The target is a DUF924 domain-containing protein from Gammaproteobacteria, possibly a single domain of it. The site is largely helical, with aromatic and other nonpolar side chains bordered by polar and charged ones.

Target sequence: MQYKDVLDFWFNELEVKDWFAKNLDLDEQIRQRFGKLHQSAVQCELYSWREMPEGRLAEIIVLDQFSRNLYRDSAKAFAADALALALAQQAVQLGEDNKLTSEQKSFLYMPICIASPC

The starting binder is a nanobody: QVQLVESGGGLAQAGGSLRLSCAASGRTSDIRIMAWFRQPPGKEREFVAAGDWIVGVTYYADSVKGRFTISRDNAKNTVYLQMNSLKPEDTAVYYCAAFKWGNIGADYDKAYWGQGTQVTVSS

Modelled complex:
């Protein structure tokens, strides 16, 4: 599983409405296709993805977005939030966010608290 | 707690325009995403538009792209939906929503929702 597979799924296979719709069939699709990848991400095994700005984004999407699809209505949906936050903060500190589109930045910054300076 | 109050709904003719407003009050500093949804007669609630004002990006359903514009005032507490070139298919109850988190599909049931405002577009 490559980081480009995550980005292709999230930005190209999904339509914008899919990001904003309650859809249990989508949750199941994420579980079937990316469930093992998500386990690798929470165990910090995807660190090589951090060599590329898009790889950093993909790791954050898996930790921040897919966790919520996989664990709807459970505290487990938020268990990777601290890791996703640290990765987002590092990407910003290194200026890697400036290499992404505005749409990609929206998801890169998602773990960062609105009340904190960006 | 966040309270959302929609206004500006009503009757329009096809090709006409309406502007919806959503005033947010309460603990609004926690809101990341503000959005508009609609529920057409006999259908499920569907996404219309959303804004992430931290990044300055907006999103639209394909069915409204180019006709509807989501915007926010400088006070950050009021969001608008400018609806131009209205079609009978736009007839629905329109809901404002506010989300603390960015996985809106997965967090849909945890959003703050307004009461809804009726928009009716006659042919």
């Amino acid at each position: 599983m490559q980081y480009k597979d995550v980005l292709d799924f999230w930005f190209n296979e999904l339509e914008v409405k899919d990001w904003f719709a309650k859809n249990l069939d989508l949750d199941e699709q994420i579980r079937q296709r990316f469930g093992k990848l998500h386990q690798s991400a929470v165990q910090c095994e995807l660190y090589s993805w951090r060599e590329m700005p898009e790889g950093r984004l993909a790791e954050i999407i898996v930790l921040d977005q897919f966790s919520r699809n996989l664990y709807r209505d459970s505290a487990k949906a938020f268990a990777a939030d601290a890791l996703a936050l640290a990765l987002a903060q590092q990407a910003v500190q290194l200026g890697e966010d400036n290499k992404l589109t505005s749409e990609q930045k929206s998801f890169l910054y998602m773990p960062i608290c609105i009340a904190s300076p960006c | 707690q966040v309270q959302l109050v929609e206004s500006g709904g009503g009757l329009a003719q096809a090709g006409g325009s309406l502007r919806l407003s959503c005033a947010a009050s309460g603990r609004t500093s926690d809101i990341r995403i503000m959005a508009w949804f609609r529920q057409p007669p006999g259908k499920e609630r569907e996404f219309v538009a959303a804004g992430d004002w931290i990044v300055g990006v907006t999103y639209y359903a394909d069915s409204v792209k180019g006709r509807f514009t989501i915007s926010r005032d400088n006070a950050k507490n009021t969001v608008y939906l400018q609806m131009n070139s209205l079609k009978p298919e736009d007839t629905a109850v329109y809901y404002c929503a506010a989300f603390k988190w960015g996985n809106i599909g997965a967090d849909y049931d945890k959003a703050y929702w307004g009461q809804g405002t009726q928009v009716t577009v006659s042919s």

Numbering runs sequentially along each chain, without an antibody scheme. Initially, the binder's framework and CDR2 loop cover target Val16 and Phe20, CDR1 and CDR2 meet the helix carrying target Ser106, and CDR3 reaches target Arg68 and Arg72. All structures and binding effects here come from calculation, not experiment.

Swapped residues belong to the binder and their partners to the target, unless marked otherwise. The current lead is the best design so far, beginning with the starting nanobody.

## Trial 1

What does D52T+G102T+N103Y do? Asp52 hydrogen-bonds to Ser106, Gly102 grazes Met110, and Asn103 bonds to Gln65 and Asn69.

Computed binding drops sharply. Thr102 gains hydrogen bonds and Tyr103 rests on Arg68, but Thr52 barely reaches Ser106, and binder Arg32 loses its bonds to that helix. Weaker anchoring there may be responsible.

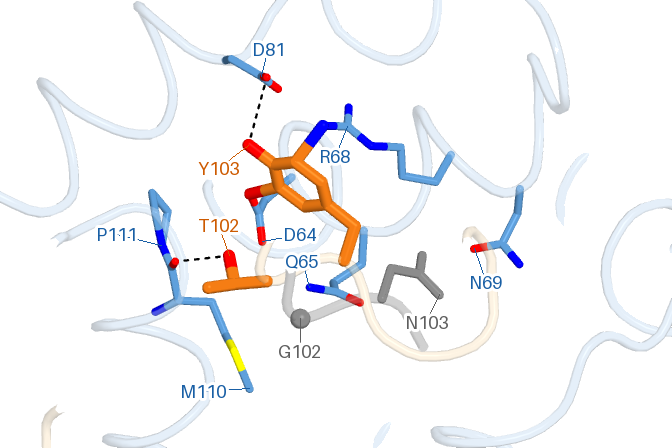
N103Y and G102T near target Gln65, Arg68 and Met110, with old side chains gray, new ones orange and target residues blue. Each close-up shows one of several predicted models, with close polar atoms joined by dashes; the description keeps to bonds found in a majority of the models.

## Trial 2

How does V57I+Y59H+I104L+A106E fare? Val57 skims Ser106, while Tyr59 bonds to it and covers Val16, Trp19 and Phe20. Ile104 also touches Phe20, and Ala106 lies against Arg68 and Asn69.

The variant underperforms in silico. Ile57 reaches Ser102 and Glu103, but neither His59 nor Leu104 packs against Phe20, and Glu106 only brushes Phe78. Uncovering Phe20 is a plausible cost.

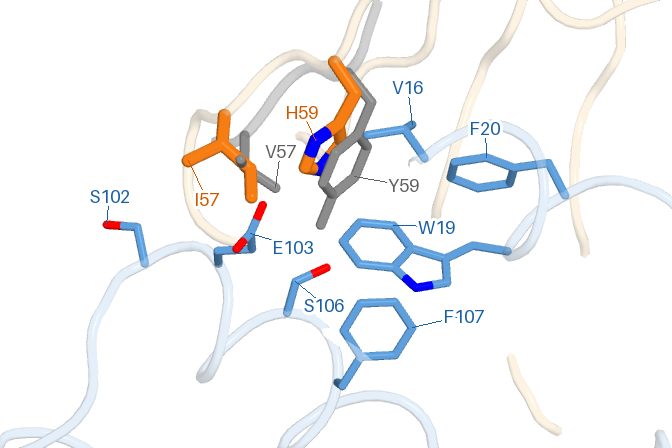
Y59H and V57I beside target Trp19, Phe20 and Ser102.

## Trial 3

What happens with N103V alone? In CDR3, Asn103 hydrogen-bonds to Asn69 and the Gln65 backbone.

Computed binding holds level, and the starting design stays. Valine makes no lasting contact, so those bonds seem to add little, perhaps because water serves their partners equally well.

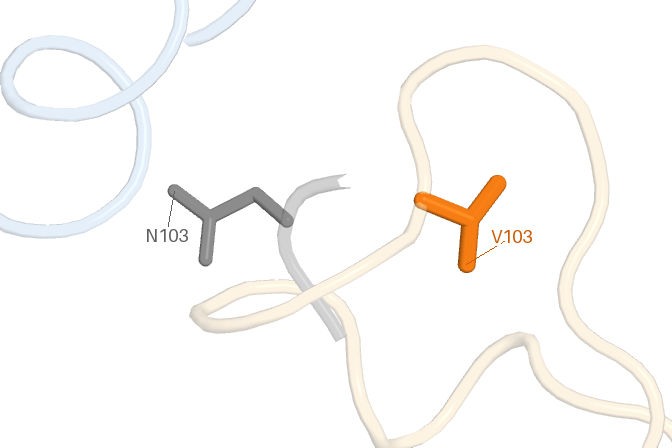
N103V, with the old binder laid onto the new pose and no target residue near enough to draw.

## Trial 4

Where does D30S+R32L+V57N take the design? Asp30 has no regular partner, Arg32 touches Met110 and bonds to the Ser106 and Tyr109 backbones, and Val57 skims Ser106.

These swaps are predicted to stabilize the complex, and the variant becomes the current lead. Ser30 grazes Pro117, Leu32 settles against Cys113 and Ile114, and Asn57 hydrogen-bonds to Ser102 and Ser106. Matching leucine to nonpolar surface and an amide to hydroxyls probably helps, though their shares cannot be separated.

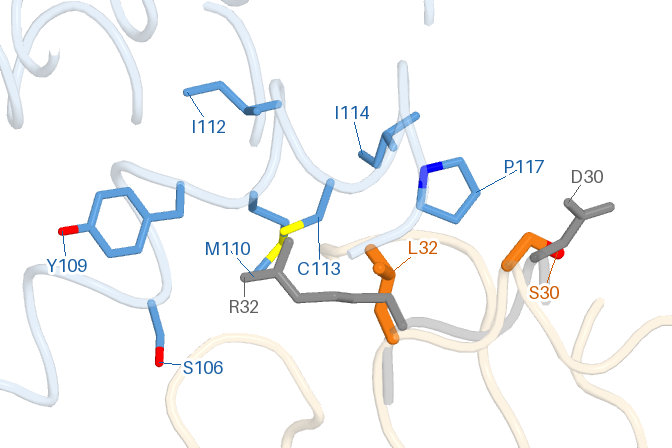
R32L and D30S near target Cys113, Ile114 and Pro117.

## Trial 5

What comes of S29N+L32M+D52T? Ser29 brushes Pro117, Leu32 covers Cys113 and Ile114, and Asp52 bonds to Ser106.

The variant underperforms badly in silico. Asn29 changes little, Met32 keeps only Cys113, and Thr52 forms no bond. As in trial 1, the shorter threonine may be a poor substitute for a carboxylate accepting the serine's hydrogen bond.

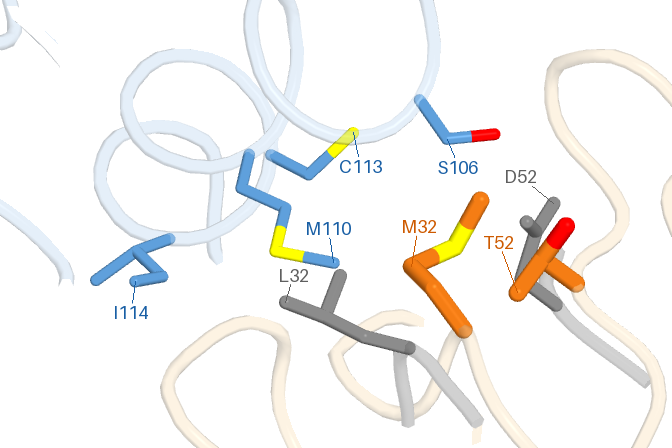
L32M and D52T with target Ser106, Cys113 and Ile114.

## Trial 6

How does the complex respond to D52L+N57L+K100W? Asp52 and Asn57 both bond to Ser106, Asn57 also bonds to Ser102, and Lys100 has no consistent contact.

Strong destabilization is predicted. Leu57 lies against Ser102 and Glu103, while Leu52 and Trp100 scarcely meet the target. Leucine side chains cannot hydrogen-bond, which likely leaves both serines poorly paired.

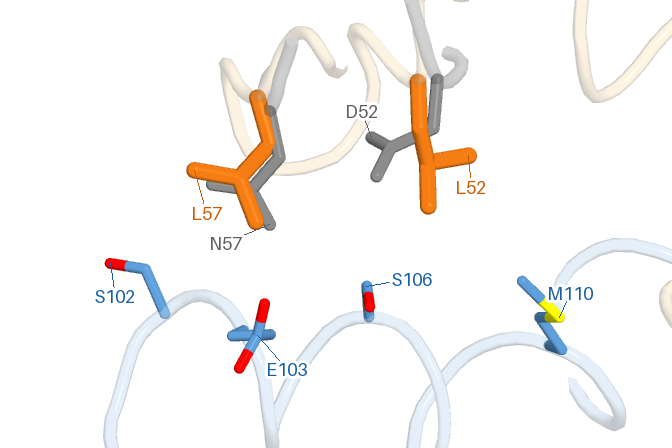
N57L and D52L facing target Ser102, Glu103 and Ser106.

## Trial 7

What is the effect of G102F? Gly102, having no side chain, only skirts Gln65, Met110 and Ile114.

The variant ties the current lead in silico and is not kept. Phe102 nestles among Trp19, Phe20, Phe107 and Met110, but binder Ile104 leaves Phe20 and binder Ala106 loses its bond to Arg72. These gains and losses may cancel.

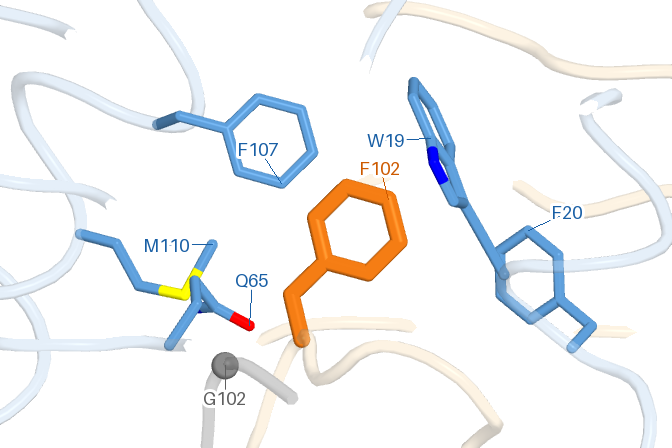
G102F amid target Trp19, Phe20, Phe107 and Met110.

## Trial 8

What follows from N103Y+I104T+D107G? Asn103 bonds to Gln65 and Asn69, Ile104 touches Phe20, and Asp107 forms a salt bridge with Arg68.

Computed binding barely moves, so the current lead stands. Tyr103 occupies the same nonpolar pocket as the previous trial's phenylalanine, Thr104 makes only glancing contacts, and Gly107 makes none that last. The ring's burial may offset the lost salt bridge.

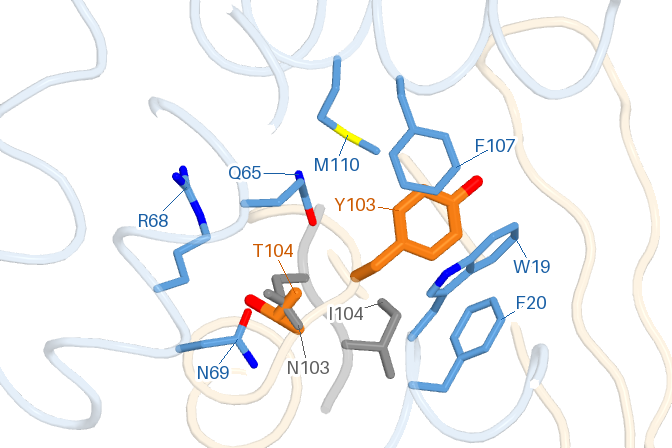
N103Y and I104T near target Trp19, Phe20 and Phe107.

## Trial 9

How does L32F+G102L+N103E+D109Q compare? Leu32 covers Cys113 and Ile114, Gly102 skirts Met110, Asn103 bonds to Gln65 and Asn69, and Asp109 pairs with Lys22.

Computed binding goes down. Phe32 extends to Pro117 and Cys118, and Leu102 meets Phe20, Phe107 and Met110. However, Gln109 gives up the salt bridge and Glu103 puts a charge near target aromatics, which together may outweigh the added packing.

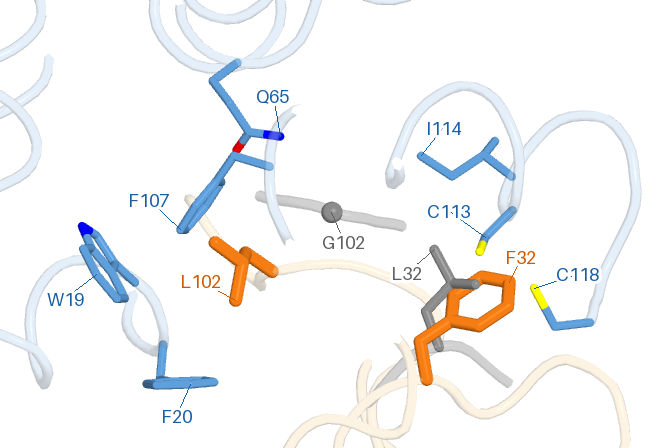
L32F and G102L beside target Phe20, Phe107, Cys113 and Ile114.

## Trial 10

What does W53R+W101G+G102F+G105A bring? Trp53 grazes Cys118, Trp101 rests on Phe78, Gly102 skirts Met110, and Gly105 bonds through its backbone to Trp19 and Arg72.

This design outperforms the current lead in silico and replaces it. Phe102 fills the pocket of Trp19, Phe20, Phe107 and Met110, while Arg53, Gly101 and Ala105 touch only lightly. Binder Asn103 takes over the backbone bond to Trp19. Since G102F alone made no difference, its neighbors may let the loop seat the ring better.

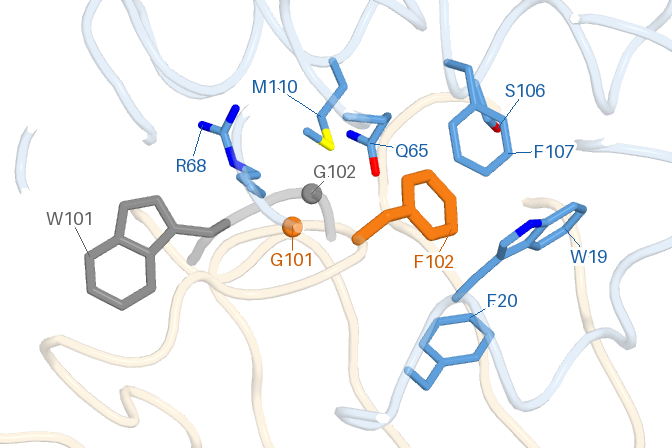
G102F and W101G with target Trp19, Phe20, Phe107 and Met110.

## Trial 11

What about N57D+Y59D+D107L? Asn57 bonds to both serines, Tyr59 covers Val16, Trp19 and Phe20, and Asp107 now lacks a steady partner.

The variant falls far behind in silico and yields no trustworthy pose, so its contacts are unknown. Possibly two new carboxylates are unwelcome near target Glu103 and the nonpolar patch.

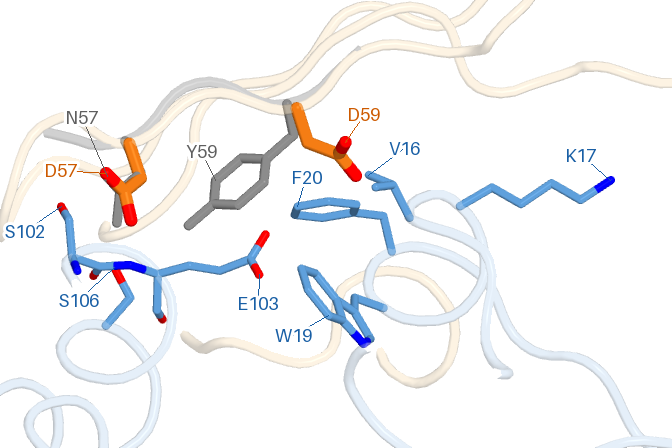
Y59D and N57D near target Phe20, Ser102 and Glu103, with the variant laid onto the earlier design's pose.

## Trial 12

How does R53W+Y59V+K100Y+F102L turn out? Arg53 and Lys100 brush Cys118 and Ile114 respectively, while Tyr59 and Phe102 both touch Trp19 and Phe20.

Computed binding falls steeply. Trp53 and Tyr100 remain marginal, Val59 loses Trp19, and Leu102 leaves the pocket for Arg68 and Ile114. Binder Asn57 also loses its bonds to Ser102. Removing both rings from the aromatic patch is a likely cause.

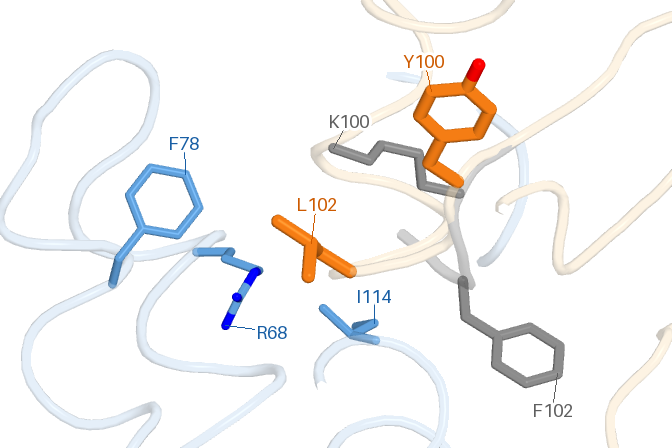
F102L and K100Y near target Arg68, Phe78 and Ile114, with the old binder laid onto the new pose.

## Trial 13

What results from Y59T+F99D+F102N+A106T? Tyr59 and Phe102 press on Trp19 and Phe20, Phe99 grazes Phe20, and Ala106 skims Arg72 and Asp73.

The swaps are predicted to destabilize the complex severely, and the pose shifts. Thr59, Asp99 and Thr106 find no lasting partners, while Asn102 lands on Arg68 and Phe78. Small polar side chains presumably cannot replace the rings' broad nonpolar faces.

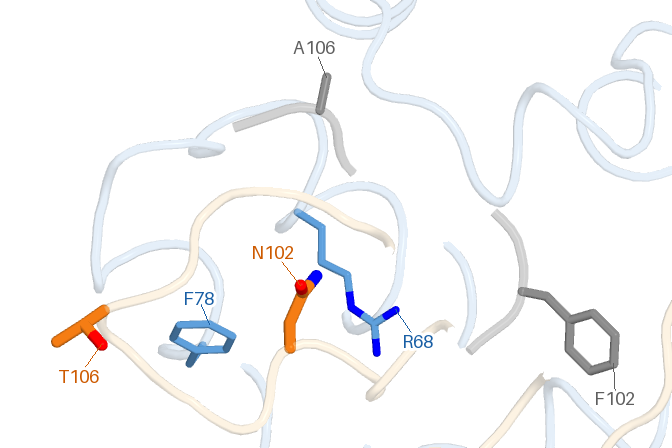
F102N and A106T near target Arg68 and Phe78, with the old binder laid onto the new pose.

## Trial 14

What does N103Y+D107N+D109S change? Asn103 bonds to Trp19, Gln65, Asn69 and Arg72, while neither aspartate holds a regular contact.

Computed binding is essentially unchanged, leaving the current lead in place. Tyr103 bonds to Asp64 and lies against Gln65, Arg68, Met110 and Ile114, apparently an even exchange. Asn107 and Ser109 stay unengaged.

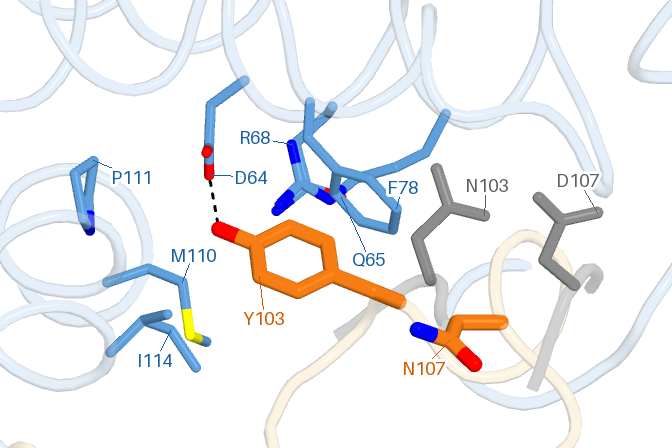
N103Y and D107N with target Asp64, Gln65 and Arg68.

## Trial 15

And N103Q by itself? Asn103 again starts out bonded to Trp19, Gln65, Asn69 and Arg72.

Neither stabilization nor destabilization is predicted, and the swap is dropped. The longer amide keeps only the bond to Asn69, again suggesting that this polar network contributes little overall.

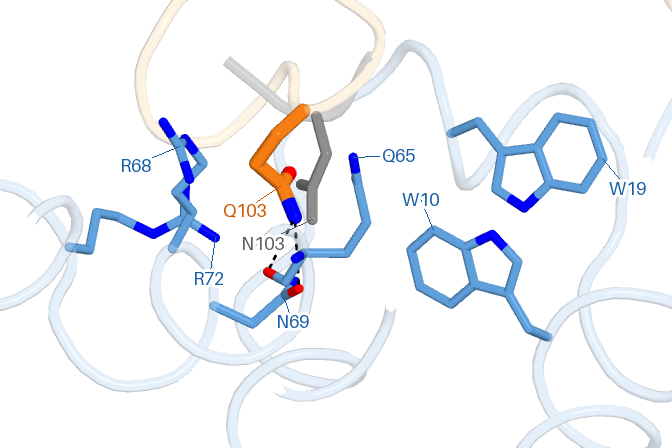
N103Q near target Trp19, Gln65, Asn69 and Arg72.

## Trial 16

How does D107P play out? Asp107 sits in CDR3 without a consistent target partner.

Computed binding goes up, making this the current lead. Pro107 only brushes Ser74, Ala75 and Phe78, but binder Ala106 gains a backbone bond to Arg72, binder Lys100 reaches Ile114, and binder Phe37 meets Phe20. Proline restricts backbone rotation, so it may hold the loop in a suitable shape.

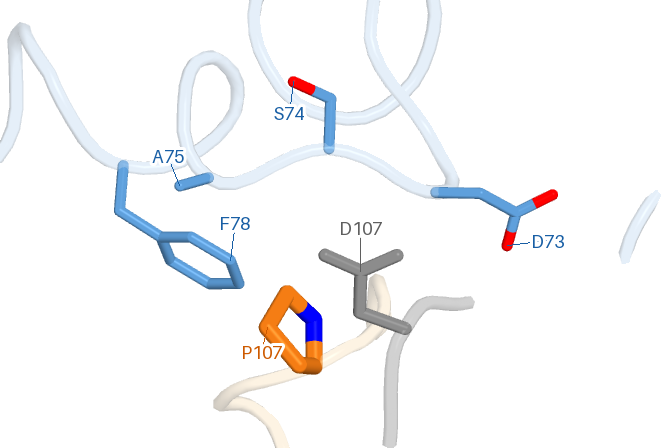
D107P beside target Ser74, Ala75 and Phe78.

## Trial 17

What happens under S29Y+D52I+Y59R? Ser29 brushes Pro117, Asp52 bonds to Ser106, and Tyr59 covers Val16, Trp19 and Phe20.

The variant underperforms by a wide margin in silico. Tyr29 packs against Pro117 and Arg59 forms a salt bridge with Glu103. These gains apparently cannot repay the lost Ser106 bond and the lost aromatic cover on Trp19 and Phe20.

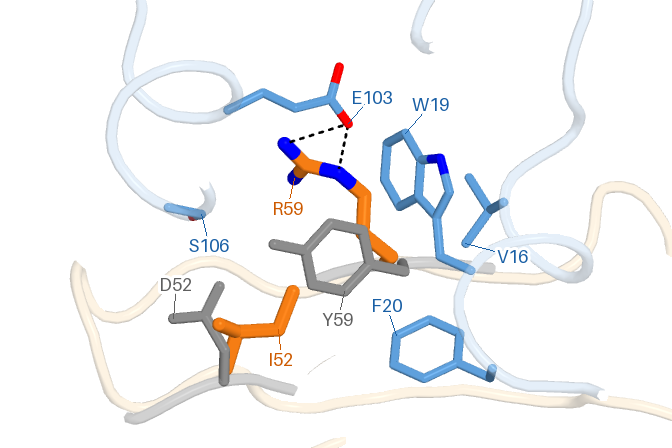
Y59R and D52I facing target Trp19, Phe20, Glu103 and Ser106.

## Trial 18

What is the outcome of N57L+G101D+P107D? Asn57 bonds to Ser102 and Ser106, Gly101 grazes Met110, and Pro107 skims Ser74, Ala75 and Phe78.

A less stable complex is predicted. Leu57 trades hydrogen bonds for packing, Asp101 pairs with Arg68 but approaches the like-charged Asp64, and Asp107 finds no partner. Losing the serine bonds and the proline probably both count.

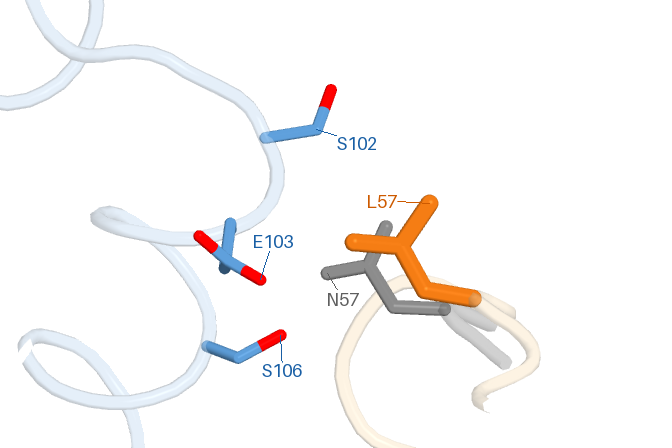
N57L next to target Ser102, Glu103 and Ser106.

## What the predictions favor

The best design is that of trial 16, carrying D30S+R32L+W53R+V57N+W101G+G102F+G105A+D107P. It far outperforms the start in silico, with a confidently predicted interface.

Its sequence: QVQLVESGGGLAQAGGSLRLSCAASGRTSSILIMAWFRQPPGKEREFVAAGDRIVGNTYYADSVKGRFTISRDNAKNTVYLQMNSLKPEDTAVYYCAAFKGFNIAAPYDKAYWGQGTQVTVSS

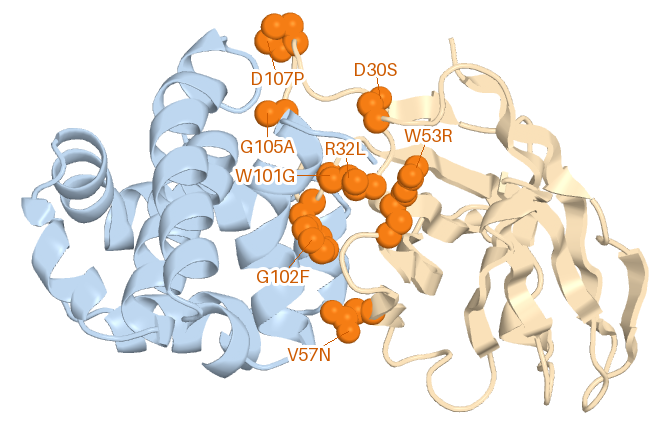
The final complex, with the target pale blue, the binder pale orange and side chains that differ from the start as orange spheres.

The predictions favor aromatic cover for the target's nonpolar patch: binder Tyr59 over Val16, Trp19 and Phe20, supported by framework Phe37 and Phe47, and binder Phe102 against Phe20, Phe107 and Met110. Target Ser102 and Ser106 suit short hydrogen-bonding partners, supplied by binder Asp52 and Asn57, while target Cys113 and Ile114 suit a nonpolar side chain such as binder Leu32. Most of this evidence comes from combined swaps, so individual contributions remain uncertain.

In CDR3, proline at binder position 107 is the only swap shown to raise computed binding alone, and position 103 tolerates valine, glutamine or tyrosine. The predictions argue against replacing binder Asp52 or Tyr59, putting leucine at 57, or shrinking Phe102 once it is seated. Extra salt bridges do not appear to make up for such losses.